Client: The target is a STAS domain-containing protein: MSTGKIQFAEQNGSFVLKFVGEVRLTLCSALDSTIEKIFAALNFSAIIIDLTETQSIDSTTLGLLAKLSILSRQKIGLLPTLVTTNPDITRLLQSMGFDQVFNIVDRPIPCPECLSDLPPQDQSEDVVRDKVLEAHRILMGLNESNREAFHDLVSALERH

The starting minibinder is: MTKEERKAELEKLMSEFEEKIKENPDPKLLKAFYTVQMLKDFMEGFGFEPDEGLINYVRSLLR

In silico complex, binder last:
């Protein structure tokens, strides 16, 4: 069983999401709920995605991060900042087209002391499948390479 | 195939794909690798039952 966690903080008009360890599908509902919480807030000026302690991150989680970027640009005209110092993670992000939807920075930022773990959520297969589909459809929309990569997967999942 | 047979076949194919990537890392398969990790979690953590289409998808990664 891989161990990973997502941490969240709100400080001085900034939202920080920090991804630690091996981030896997089991966290997708907690992440999606937090994205909704961020965009329900009335006053903020920055969104920071901290991947400096990320060892791996699955494709559904990446799709939800792309959803966050799209919402940020649509609702407040903001390009979120994504911080990574691990070249393997950077290559993964670039392979998914993330350099076009995030301001990627390759040096550490100060970590807020108020980070707290997102709580685990029990979710049904149907709810998780819907999030998996949403996430991969968003990734497919980013570029043609992603569309080709995920078309068969999405088609297979839609037949359920 | 039965439900049990499909699950066993997909698990076998995913394991073969992971070994292929370990032995010969290929940047073209980077997206597929993290997608297979997600599928394993979906099956193991949420009881997702794959169909023939998903098996064919993963099988194609081995070619």

Consultant: Every structure and binding change here is a computer prediction, not something observed.

Client: How does the first step, M38K+D41T on the binder, affect the favourability of binding?

Consultant: Predicted favourability falls sharply, and no reliable binding arrangement emerges. In the binder's second helix, M38 lies against the target's L25, D58 and V132, while D41 forms a salt bridge with the target's R24. Putting a charge in that partly oily patch and removing the bridge could both hurt.

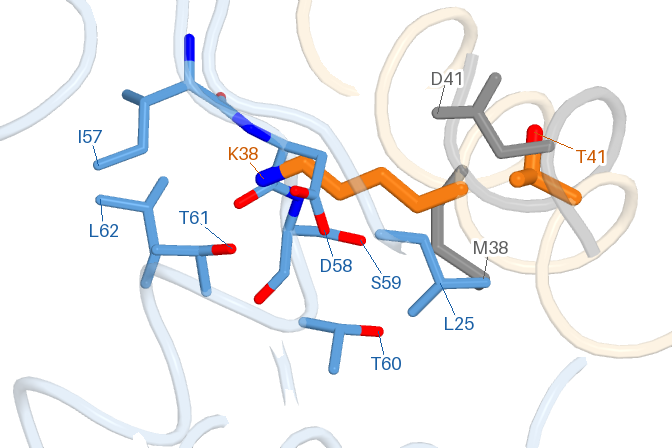
M38K+D41T on the earlier pose near the target's L25, D58 and S59, with old side chains gray, new ones orange and target residues blue. The close-ups each come from a single predicted structure, whose polar contacts are dashed; only those that persist from model to model count as bonds in the text.

Client: How does Y34F+T35Q alter the interaction?

Consultant: It is predicted to be greatly diminished, with the placement uncertain. Y34 originally rests on the target's L92, and T35 on its L153. The longer, polar glutamine may suit that leucine poorly, but losing the tyrosine hydroxyl could also matter.

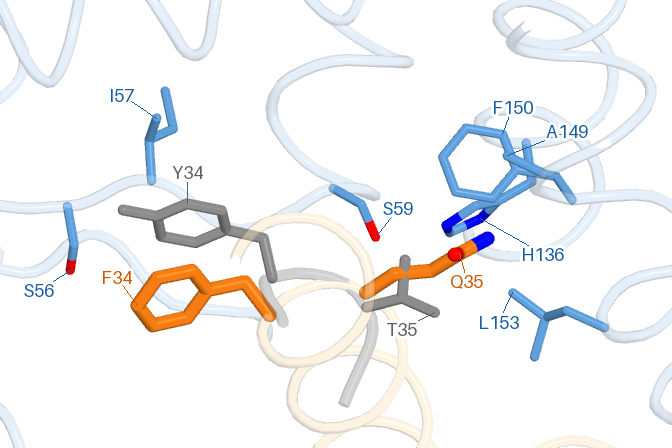
Y34F+T35Q on the earlier pose near the target's S59, F150 and L153.

Client: Does L30M+F46L+L54F make the binder stick better?

Consultant: No, predicted binding is far worse, with no dependable docking. The original L30 meets the target's R91 and L92, F46 its L25, T26 and V128, and L54 its A156. All stay hydrophobic, so shape may be the problem. The starting sequence remains the working design.

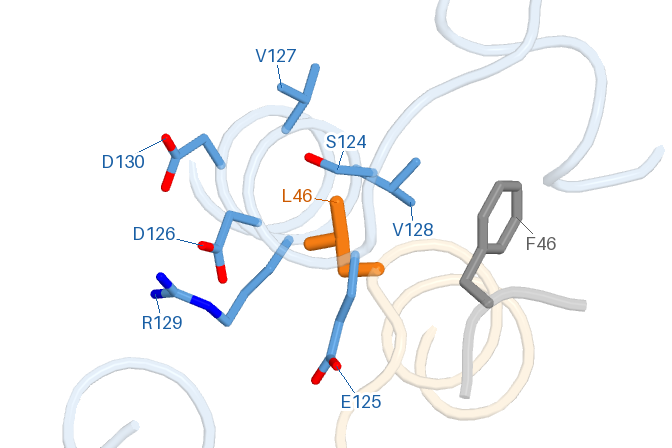
F46L on the earlier pose near the target's E125, V128 and R129.

Client: Should we expect an improvement from Y34M+M38T?

Consultant: Yes, a large one is predicted. Where Y34 met the target's L92, flexible M34 also reaches its D58, S59 and M96. T38 gives up methionine's contacts, hydrogen-bonds to the target's S59 and leans on its L153. These neighbours sit a helical turn apart and may fit better together. Both enter the working design.

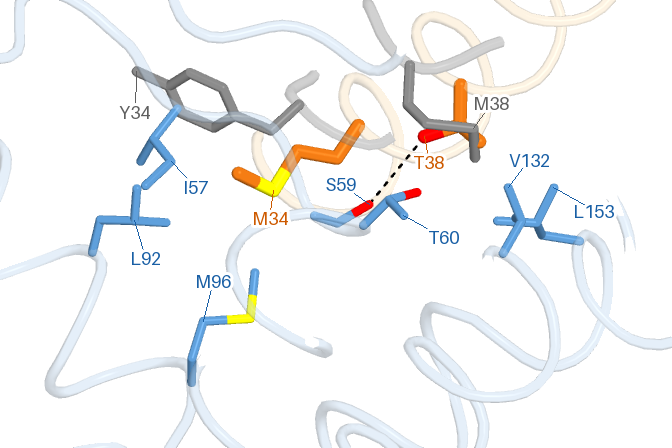
Y34M+M38T among the target's S59, L92, M96 and L153.

Client: Is binding impaired by K3R+P27D+F42L?

Consultant: No, it is predicted to be enhanced. D27, early in the second helix, keeps proline's contact with the target's S95 and adds a salt bridge to its R91. L42 still touches the target's L25 but exchanges E125, V128 and R129 for V132 and L157, oilier company that plausibly suits leucine. Position 3 has no lasting target contact. All three swaps carry forward.

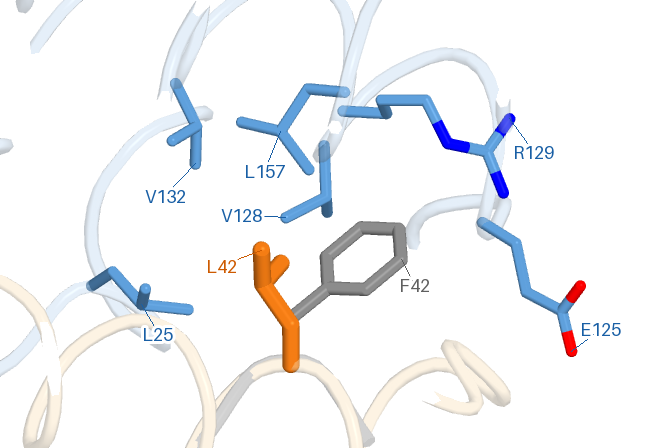
F42L beside the target's L25, V132 and L157.

Client: What does K31S+D41Q do to favourability?

Consultant: It drops steeply in the prediction, and the binder finds no convincing placement. K31 hydrogen-bonds to the target's S95 backbone, S145 and N146, and lies along its M96, A149 and F150. Serine is probably too short for that span, while glutamine lacks D41's charge for pairing with the target's R24.

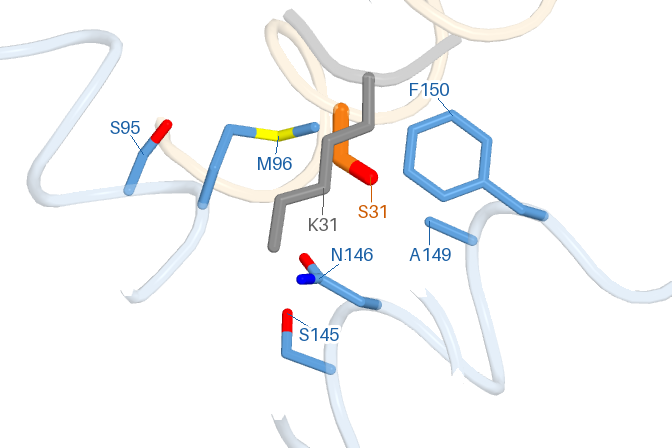
K31S on the earlier pose near the target's S95, S145 and N146.

Client: How does Q37E+T38I+F46Y change the interaction?

Consultant: It is predicted to be essentially unaltered. E37 adds a salt bridge to glutamine's contact with the target's R24. I38 loses the bond to the target's S59 but touches its D58 and H136 alongside L153. Y46 trades the target's T26 for a hydrogen bond to Q123. Gains and losses may cancel, and the working design stays.

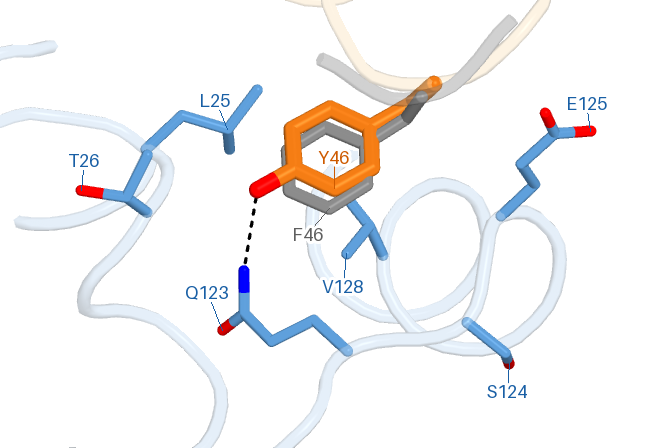
F46Y near the target's L25, Q123, E125 and V128.

Client: Does A8K+T38M help it stick?

Consultant: No, predicted binding worsens. Position 8, in the first helix, stays clear of the target. M38 touches the target's V132, H136 and L153 but loses the S59 hydrogen bond. Since the isoleucine variant holds up without that bond, a compact, branched shape may matter more here.

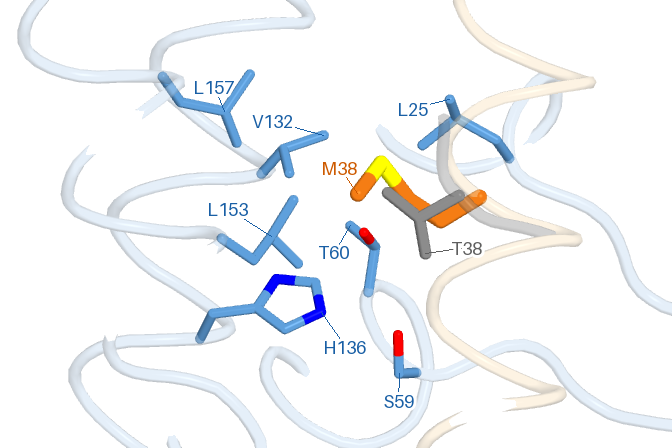
T38M near the target's S59, V132, H136 and L153.

Client: Would we expect P25A+F48L to improve it?

Consultant: No, expect a steep decline. Both positions lie in binder loops. A25 turns proline's glancing contact with the target's R91 into closer packing and a backbone hydrogen bond. However, F48 rests on the target's L157 and H160, while L48 holds no lasting contact. Losing that ring's reach is the likelier cost.

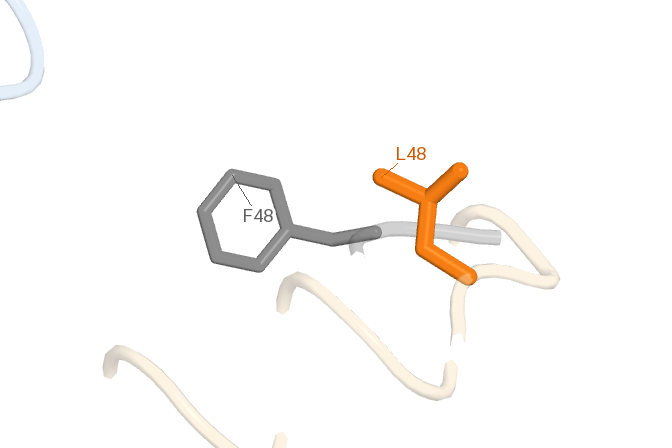
F48L with the old binder laid onto the new pose, and no target residue near enough to draw.

Client: Does K31V+T35F+F48L impair binding?

Consultant: Yes, severely in the prediction, with no trustworthy binding position. Valine cannot make K31's side-chain hydrogen bonds, phenylalanine may crowd the spot where T35 meets the target's L153, and F48 again loses its ring. Any of these could contribute.

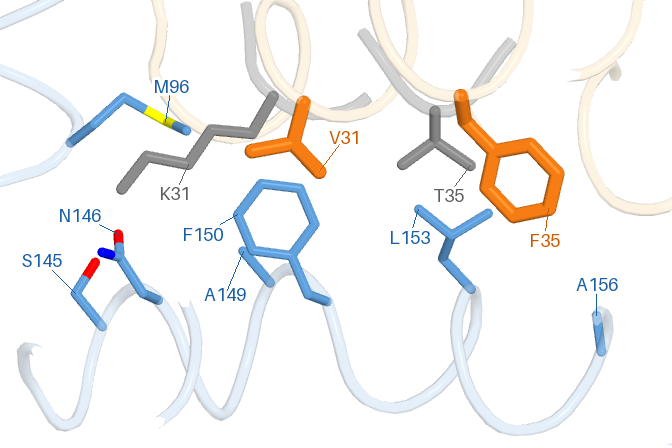
K31V+T35F near the target's N146, F150 and L153.

Client: How does favourability respond to K31R+T35V?

Consultant: It is predicted to be about unchanged. R31 keeps hydrogen bonds to the target's S95 and N146, suggesting that another long, positive side chain can serve. V35, similar in size to threonine, touches the target's F150 instead of L153. Neither swap is kept.

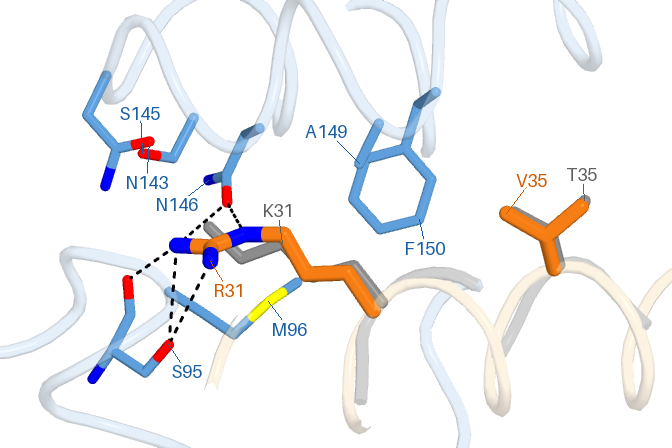
K31R+T35V near the target's S95, N146 and F150.

Client: What happens to the interaction with D27Y+T38E?

Consultant: It is predicted to weaken greatly. Y27 still touches the target's S95 but forfeits the R91 salt bridge. E38 hydrogen-bonds to the target's S59 and T60, yet brings its negative charge close to the target's D58. Repulsion and the lost bridge may outweigh those bonds.

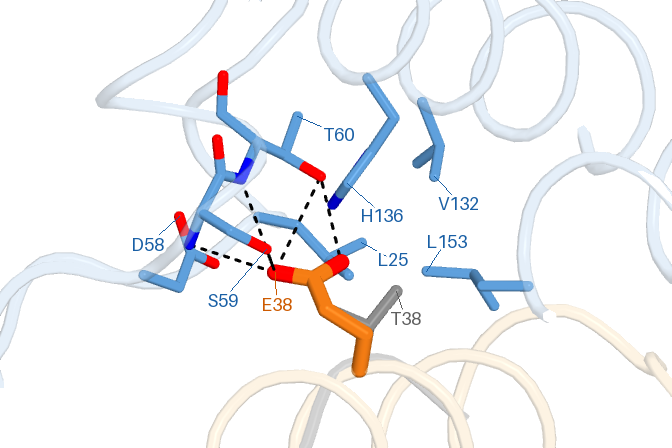
T38E beside the target's D58, S59 and T60.

Client: Does it stick better with D26S+F46I?

Consultant: Yes, predicted binding improves. Loop position 26 only grazes the target's R91 either way. I46 leaves the target's L25 and T26, keeps E125 and V128, and adds R129. Elsewhere, the binder's L30 gains the target's R91, M34 its L62 and F48 its A156, suggesting a better overall seating. Both swaps join the working design.

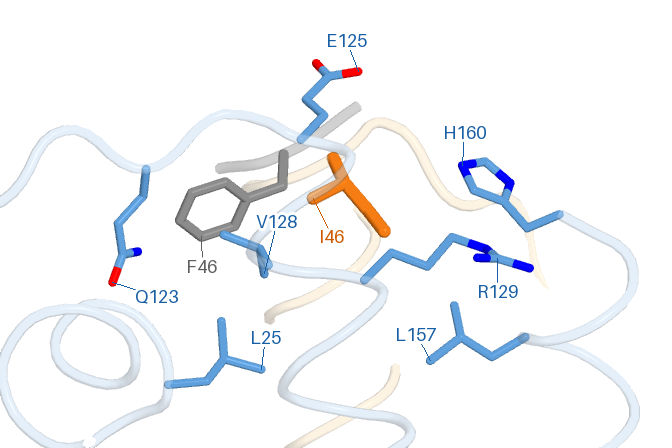
F46I near the target's E125, V128 and R129.

Client: Should L30R+M34D+F48L bring an improvement?

Consultant: No, a large decline is predicted. R30 loses leucine's hold on the target's R91 and L92, perhaps repelled by that arginine. D34 hydrogen-bonds to the target's S59 but abandons its oily L62, L92 and M96. L48 retains the target's H160 and gains E125, but loses A156 and L157. Lost hydrophobic packing is a plausible common thread.

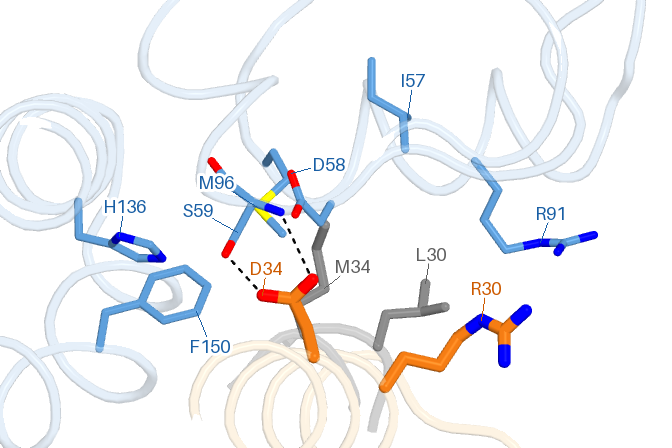
L30R+M34D near the target's S59, R91 and M96.

Client: Is binding harmed by M14R+A32K?

Consultant: Yes, the predicted harm is large. M14, in the first helix, only brushes the target's R24, and neither new residue keeps a target contact. The binder's L30 and M34 lose some packing, but the contacts don't explain so large a drop.

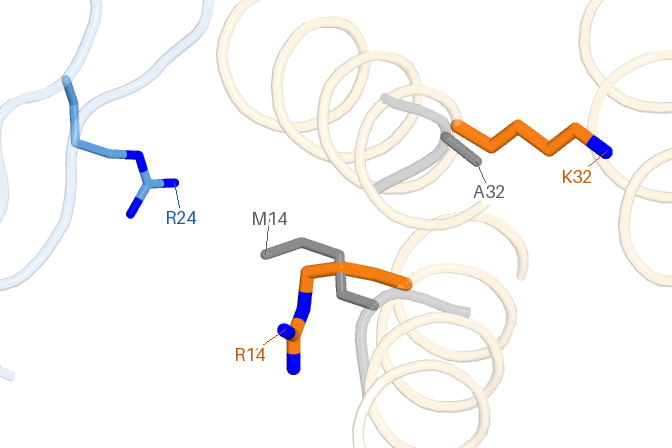
M14R+A32K with the target's R24.

Client: How is favourability affected by M14R+F48M?

Consultant: It goes down in the prediction. R14 again stays off the target, and M48 touches the same target residues as phenylalanine: A156, L157 and H160. The contacts leave this unexplained, and either swap could be responsible.

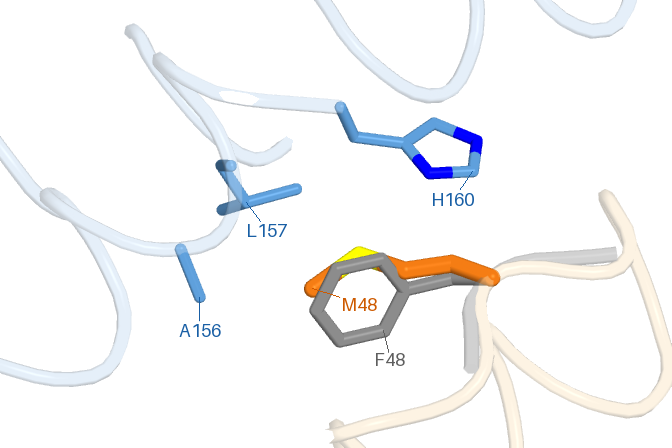
F48M beside the target's A156, L157 and H160.

Client: How does D27N+D41E alter the interaction?

Consultant: It is predicted to be diminished. Neutral N27 keeps the target's S95 but loses the R91 salt bridge. E41 preserves the bridge to the target's R24 and adds a hydrogen bond to its L25 backbone, although the binder's Q37 and L42 lose some packing. As with D27Y, the missing charge is a reasonable suspect.

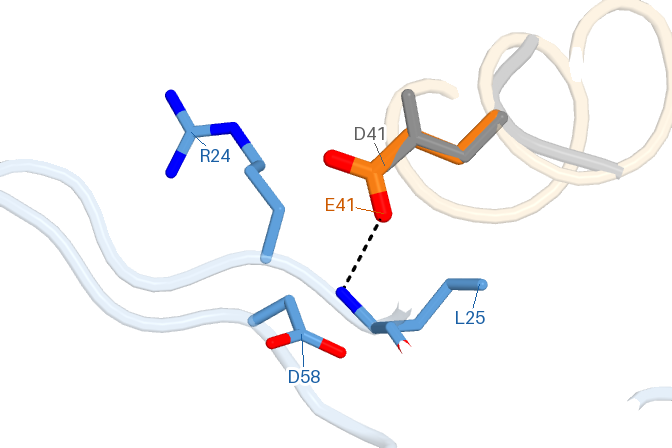
D41E near the target's R24, L25 and D58.

Client: Does K22R+N24K make it stick better?

Consultant: No, predicted binding stays roughly where it was. These binder positions, in the first helix and following loop, make no lasting target contact before or after. Neither swap is kept.

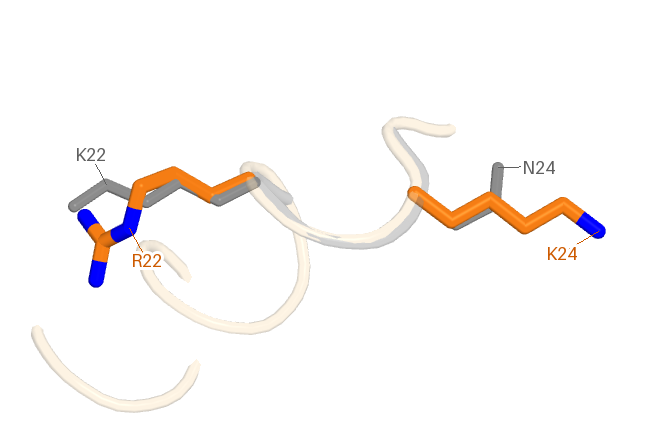
K22R+N24K, with no target residue near enough to draw.

Client: Which design comes out best?

Consultant: The working design carrying K3R+D26S+P27D+Y34M+M38T+F42L+F46I. It is predicted to bind far better than the start, with a confidently modelled interface: MTREERKAELEKLMSEFEEKIKENPSDKLLKAFMTVQTLKDLMEGIGFEPDEGLINYVRSLLR

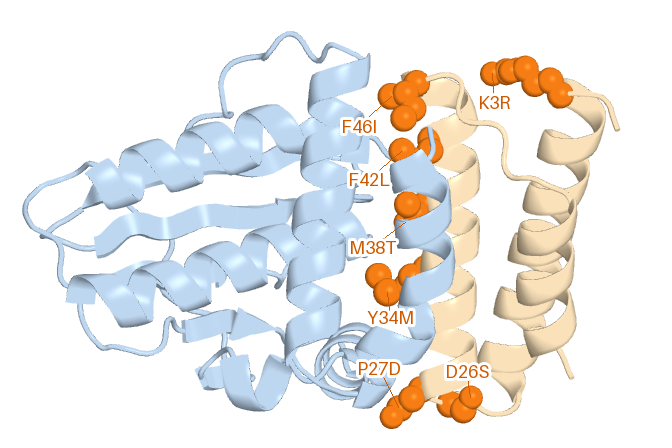
The whole final complex, with the target pale blue, the binder pale orange and side chains that differ from the start as orange spheres.

Client: What does this target want from a binder?

Consultant: The predictions favor an interface carried by the second helix and the loop after it, though grouped swaps make individual preferences inferences. They favor acidic residues at binder positions 27 and 41, facing the target's R91 and R24, and lysine or arginine at 31, reaching its S95 and N146. Positions 35 and 38 seem to need compact side chains, with T38 able to bond to the target's S59.

Hydrophobic packing supplies the rest: the binder's L30 and M34 around the target's L92, L39 on its L153, L42 against its L25, V132 and L157, I46 on its V128, and F48 across its A156, L157 and H160.

The predictions argue against charges at binder positions 30, 34 and 38, short side chains at 31, bulky ones at 35, neutral ones at 27 or 41, and replacing F48. Both variants with M14R also fare worse, so even positions at the edge of the interface deserve caution.